Q: An arginine stands out at this site, on a strand beside loops bearing two methionines and a proline. The target is a DUF3347 domain-containing protein from Flavobacteriaceae.

Target: MRTSIYTAILLLAFLNYSCGDEKKGSDSTEPEVKTVEQKFEHKAEKIEASFKDEDLSMIFSQYIDLKTALINSDAAAASQSAAVLTKAFANKGVDEASLSTVKKIEATKDIEAQRSAFVGVTNTVEELLKDGLESGKLFKQYCPMAFKNTGAYWLSETKEIANPYFGEKMYRCGRIDSIIQ

Starting binder: QVSEEELEFIEEQMEVFMKDLIKNAPDPEESVEEAKENFEDNPEYEELLRKLRRKFRRRLRRHRRRQ

How do they meet?

A: All structures and binding effects here are computed, not measured in a laboratory. The binder's first helix lies across the target's Pro144, Met145 and Met170 and forms a salt bridge with that arginine, Arg175. Its second helix hydrogen-bonds to the target's backbone. The binder has 67 residues, so higher numbers always belong to the target.

Q: What does F9Q/N24W do?

A: In the first helix, Phe9 rests against Lys169 and Asn24 against Arg175. The variant is predicted to bind far worse and has no reliable placement. Losing an aromatic contact or crowding the arginine with tryptophan could each be responsible.

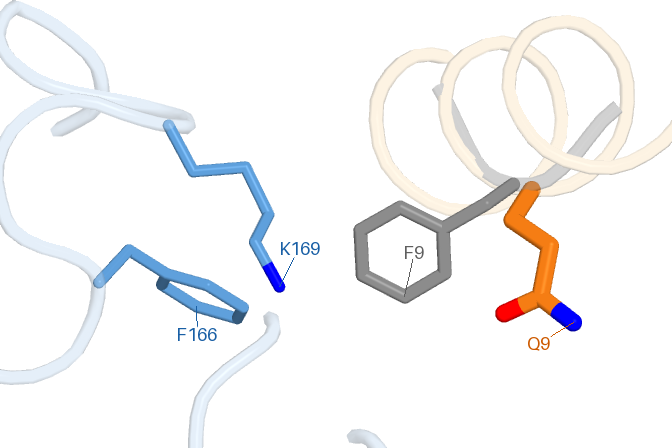
F9Q is overlaid on the earlier pose near target Phe166 and Lys169, with the old side chain gray, the new one orange and target residues blue. Throughout, dashed lines are the polar contacts of just the one model drawn; the text follows the consensus of the predictions, so the two can differ.

Q: And Q13G/R62E?

A: Gln13, in the first helix, touches Met145 and Met170, while Arg62, in the third, has no lasting contact. Computed binding goes up, making this the template, the design that later changes build on. Gly13 only grazes Met145 and Asn149, and Glu62 stays free. Phe39 gains Met170, although Val16 loses Met145 and Ala35 loses Cys173. Removing a side chain may let the helices settle differently, but neither change is tested alone.

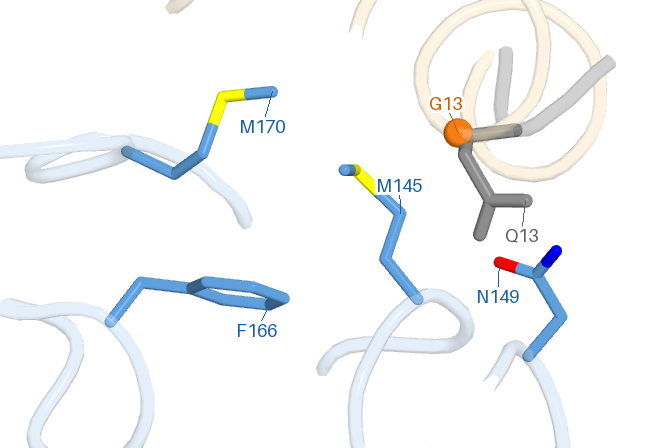
Q13G is shown with target Met145, Asn149, Phe166 and Met170.

Q: What about V2I/E6K?

A: Neither Val2, in the opening loop, nor Glu6, in the first helix, steadily touches the target. The pair is predicted to impair binding severely. The replacements make no steady contact either, yet the binder shifts: Glu34 leaves Arg172, and Asn38 loses its hydrogen bonds to the Glu168 and Lys169 backbone. Charge reversal might contribute, but direct contacts don't explain the shift.

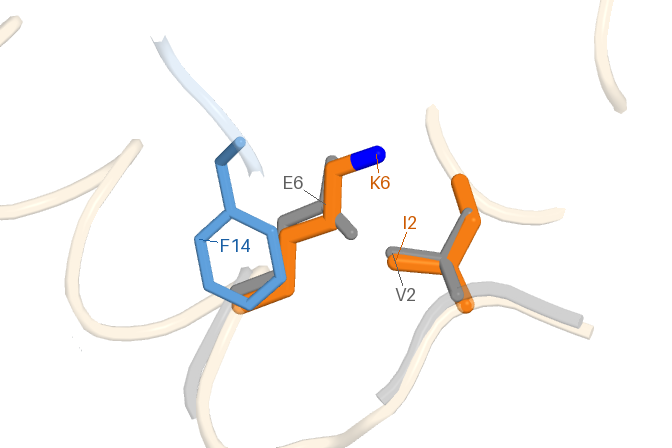
V2I/E6K appears with the target's Phe14, the old binder overlaid on the new pose.

Q: How does I10L/M14L fare?

A: Within the first helix, Ile10 leans on Met170, and Met14 brushes Met145 and Met170. This is a much poorer predicted binder. Both leucines only skim the target, and the pose moves. Asn38 trades its backbone bonds for contact with Arg172, which Glu34 loses, while Tyr45 reaches Lys169 and Met170. Side-chain shape probably matters here as well as hydrophobicity.

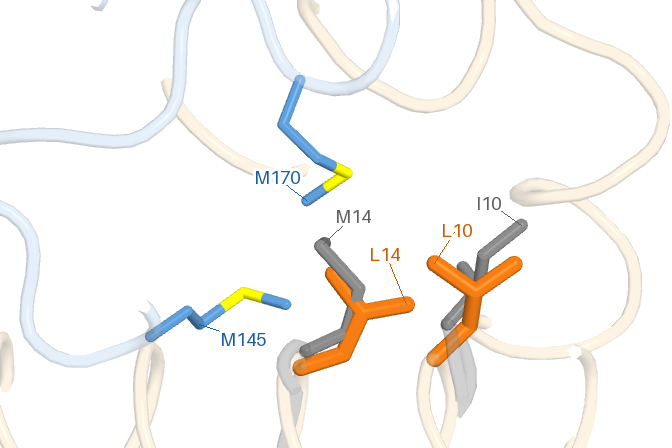
I10L/M14L is drawn with target Met145 and Met170.

Q: What happens with F17L/L21M?

A: Further along that helix, Phe17 covers Pro144, Met145, Cys173 and Gly174, and Leu21 meets Arg175. Computed binding goes down sharply. Leu17 keeps all those partners except Met145, and Met21 still reaches Arg175, but Glu34 loses Arg172 and Asn38 its bond to Lys169. A loosened second helix may be the cost.

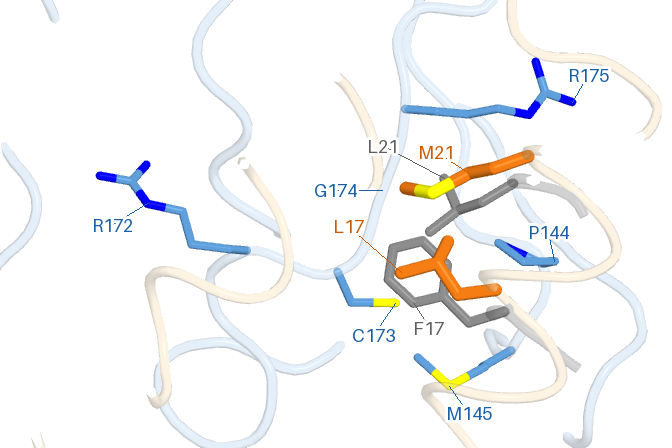
F17L/L21M is shown with target Pro144, Met145 and Arg172 through Arg175.

Q: And F9Y/D20E?

A: Phe9 lies against Phe166 and Lys169. Asp20, also in the first helix, touches Tyr142 and Pro144 and makes the salt bridge with Arg175. The variant is much less likely to bind, by the model, and finds no dependable pose. Glutamate's extra carbon may misplace the charge, or tyrosine's hydroxyl may fit badly.

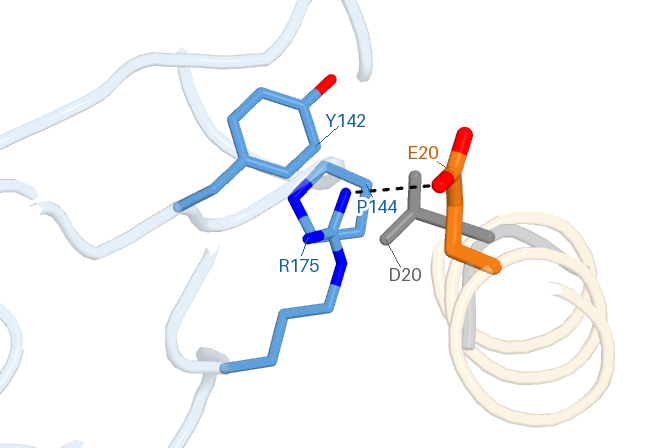
D20E appears beside target Tyr142, Pro144 and Arg175.

Q: What comes of F17Y/N38D?

A: Phe17 sits on the patch around Pro144, and Asn38, in the second helix, bonds to the backbone of Glu168 and Lys169. The result is predicted to bind far worse. Tyr17 adds a hydrogen bond to the Gly174 backbone, but the binder moves, Asp38 lies against Arg172, Val16 loses Pro144 and Glu34 loses Arg172. Unlike asparagine, aspartate's side chain cannot donate hydrogen bonds to backbone carbonyls, a plausible cause.

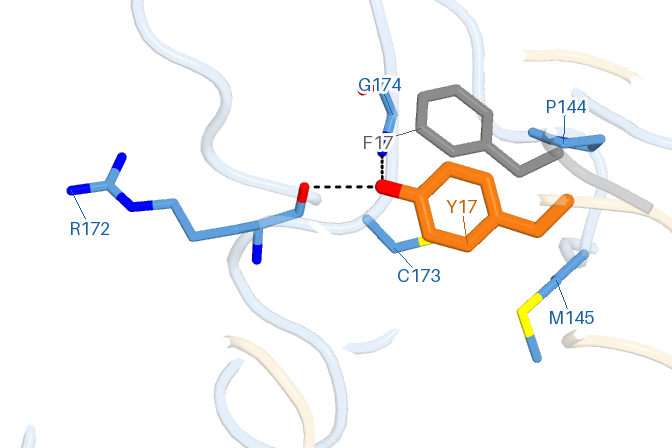
F17Y is drawn with target Pro144, Met145 and Arg172 through Gly174.

Q: What about L7K/R59L?

A: Leu7, in the first helix, and Arg59, in the third, have no regular target partner. These changes are predicted to improve binding, and both enter the template. The pose shifts, though neither new residue engages the target, so contacts leave the gain unexplained.

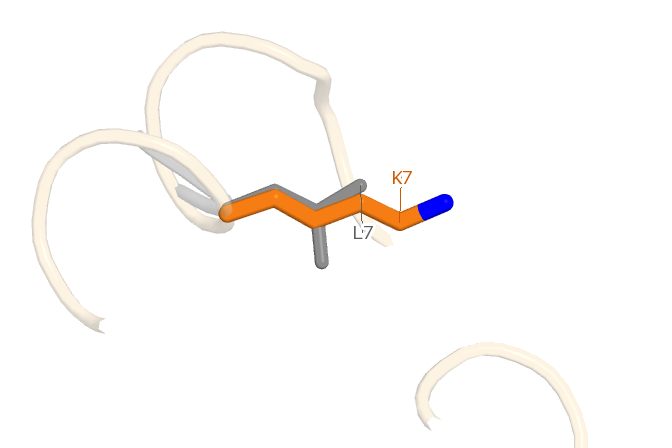
L7K is shown with the old binder overlaid on the new pose and no target residue near enough to draw.

Q: How does F17L/F39Y do?

A: Phe17 still covers Pro144, Met145, Cys173 and Gly174, while Phe39, in the second helix, touches Met170. This is a better predicted binder and becomes the template. Leu17 gives up Met145, Ile10 gains Met170, and Tyr39 bonds to the Lys169 backbone as Asn38 lets go of it. Since F17L fares badly alongside L21M, tyrosine's hydroxyl may supply the gain, though the templates differ too.

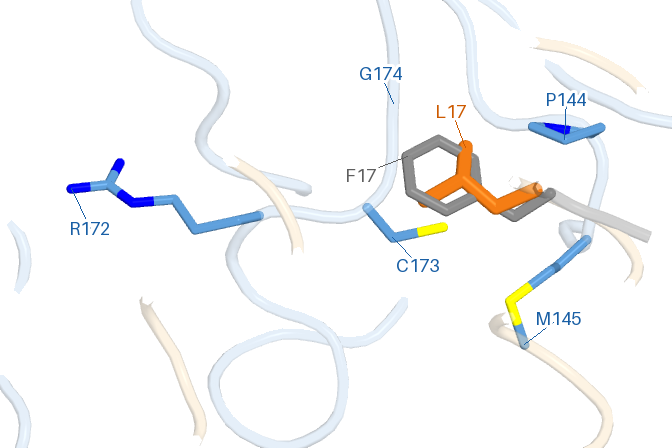
F17L appears with target Pro144, Met145 and Arg172 through Gly174.

Q: And G13F/L17Q?

A: Gly13 lightly brushes Met145 and Met170, and Leu17 rests on Pro144, Cys173 and Gly174. Computed binding drops steeply, with no convincing pose. A ring may crowd the methionines, and glutamine puts a polar group on a largely nonpolar patch.

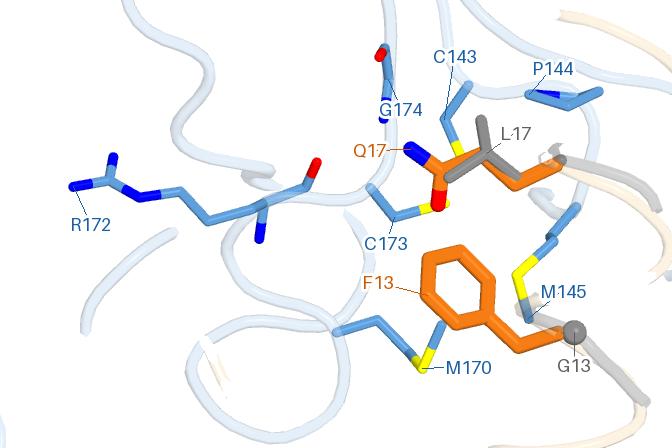
G13F/L17Q is overlaid on the earlier pose near target Pro144, Met145, Met170 and Cys173.

Q: What does D20A/E34R do?

A: Asp20 touches Pro144 and pairs with Arg175, while Glu34, in the second helix, just reaches Arg172. The changes are predicted to impair binding greatly, and the placement becomes uncertain. Alanine cannot form the salt bridge, and Arg34 may repel Arg172.

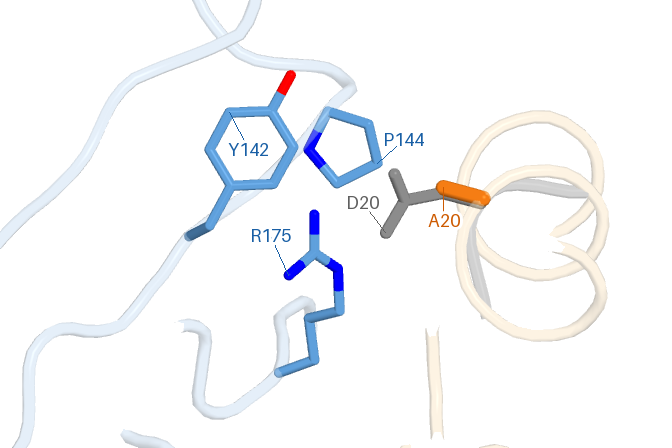
D20A is overlaid on the earlier pose beside target Tyr142, Pro144 and Arg175.

Q: What about L17M/D20A?

A: Leu17 and Asp20 share Pro144, with the leucine also on Cys173 and Gly174 and the aspartate on Arg175. By the model, this variant is far less likely to bind. No clear pose emerges. The missing charge is again a suspect, though flexible methionine may contribute.

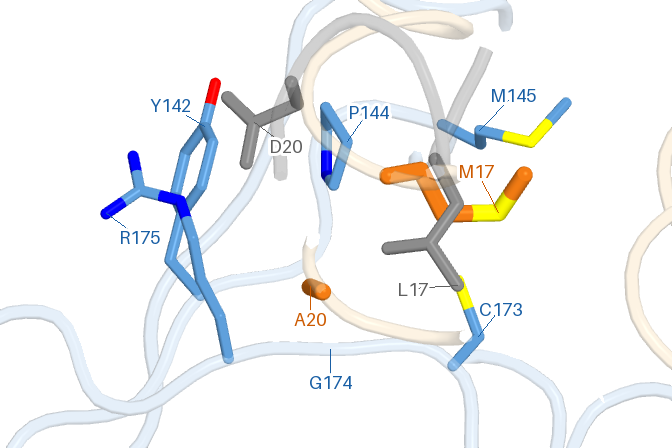
L17M/D20A is shown with target Pro144, Cys173, Gly174 and Arg175.

Q: And L17M/D20Y?

A: The same contacts are at stake, including the bridge to Arg175. The variant is predicted to bind much worse and cannot be placed reliably. A large neutral ring seems no substitute for the carboxylate, at least alongside Met17.

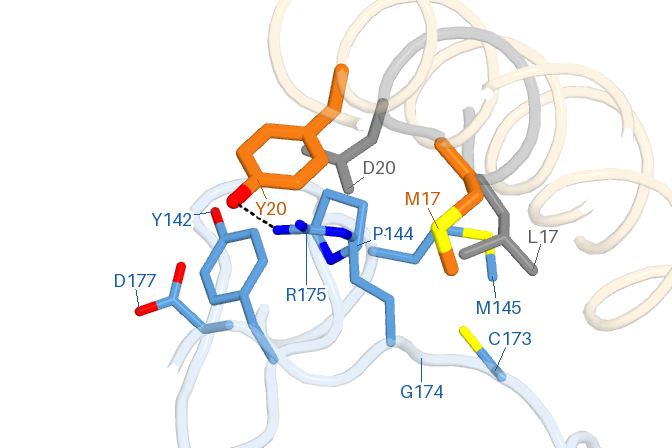
L17M/D20Y is drawn with target Tyr142, Pro144, Cys173, Arg175 and Asp177.

Q: How does D20E/A35Q fare?

A: Asp20 holds Arg175, and Ala35, in the second helix, grazes Arg172. Computed binding goes far down, leaving no trustworthy pose. The charge survives, so the acid's length may matter, although glutamine could also crowd the target's loop.

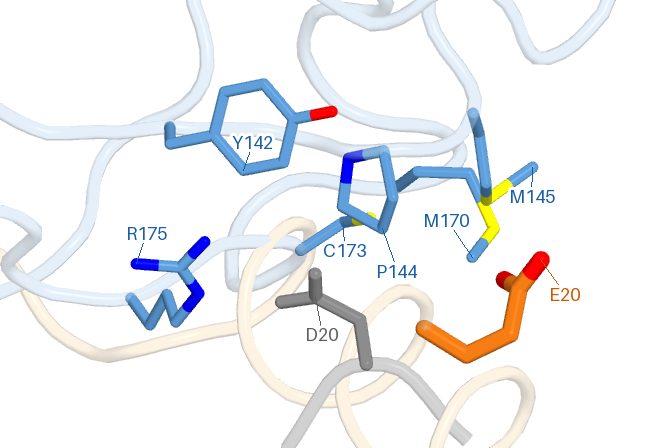
D20E is overlaid on the earlier pose near target Tyr142, Pro144, Cys173 and Arg175.

Q: What happens with G13D/D20E?

A: Gly13 sits at the edge of Met145 and Met170, and Asp20 meets Pro144 and Arg175. This is a far poorer predicted binder, without a settled pose. Besides lengthening the acid, it puts a charge beside the methionines, where shedding water is probably costly.

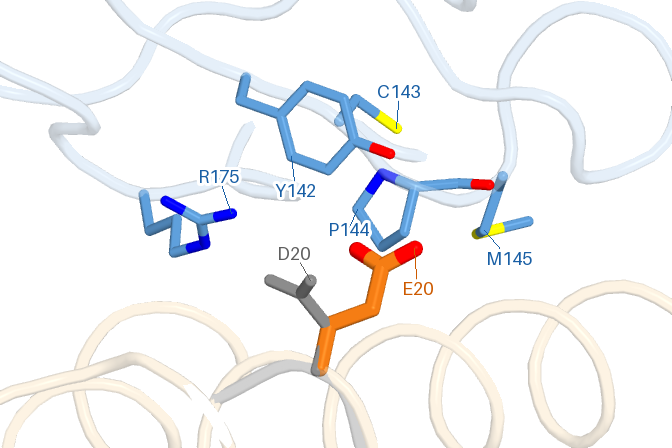
D20E is overlaid on the earlier pose with target Tyr142 through Met145 and Arg175.

Q: And I10K/G13A?

A: Ile10 presses on Met170, while Gly13 scarcely meets either target methionine. The variant is predicted to bind far worse. Ala13 contacts both methionines, Lys10 bonds to the Lys169 backbone, and Glu37 forms a salt bridge with Arg172 in a shifted pose. However, Phe9 loses Met145, and Asn38 and Tyr39 lose their backbone bonds. The new contacts apparently cannot replace the old.

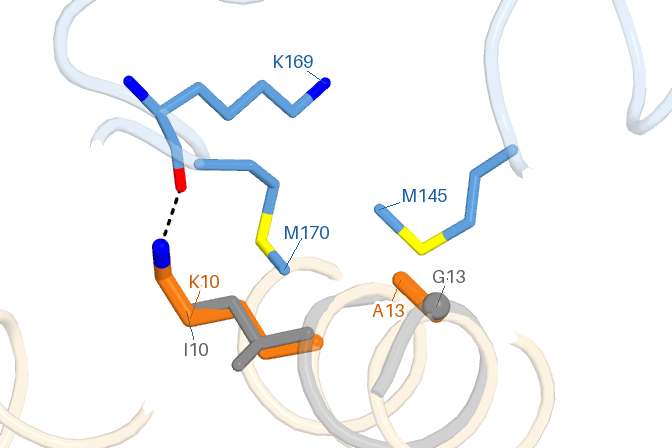
I10K/G13A appears with target Met145, Lys169 and Met170.

Q: Which design comes out best?

A: The template carrying L7K/Q13G/F17L/F39Y/R59L/R62E is predicted to bind far better than the start, and its interface is modelled with confidence.

Its sequence: QVSEEEKEFIEEGMEVLMKDLIKNAPDPEESVEEAKENYEDNPEYEELLRKLRRKFRRLLREHRRRQ

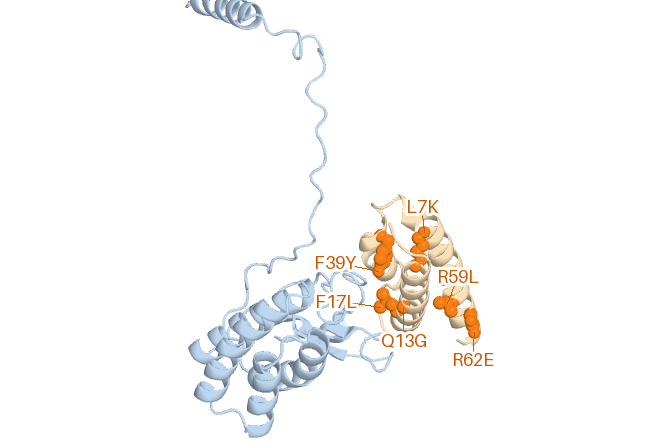
The whole complex shows the target in pale blue and the binder in pale orange, with side chains changed from the start as orange spheres.

Q: What does this target want from a binder?

A: The predictions favor a nonpolar face on the first helix: Phe9, Ile10 and Met14 around the target's Met170, and Val16 and Leu17 over Pro144, with tiny glycine at binder position 13. They favor a short acid, Asp20, against Arg175, flanked by Leu21 and Asn24. On the second helix they favor hydrogen-bond donors, Asn38 and Tyr39, for the backbone of Glu168 and Lys169.

Because the changes come in pairs, blame on any single residue is an inference. Still, every variant replacing Asp20 is predicted to bind far worse, even with glutamate. The predictions also argue against bulk or charge at binder position 13, polar replacements on the nonpolar face, and changes that pull the second helix off the target's backbone.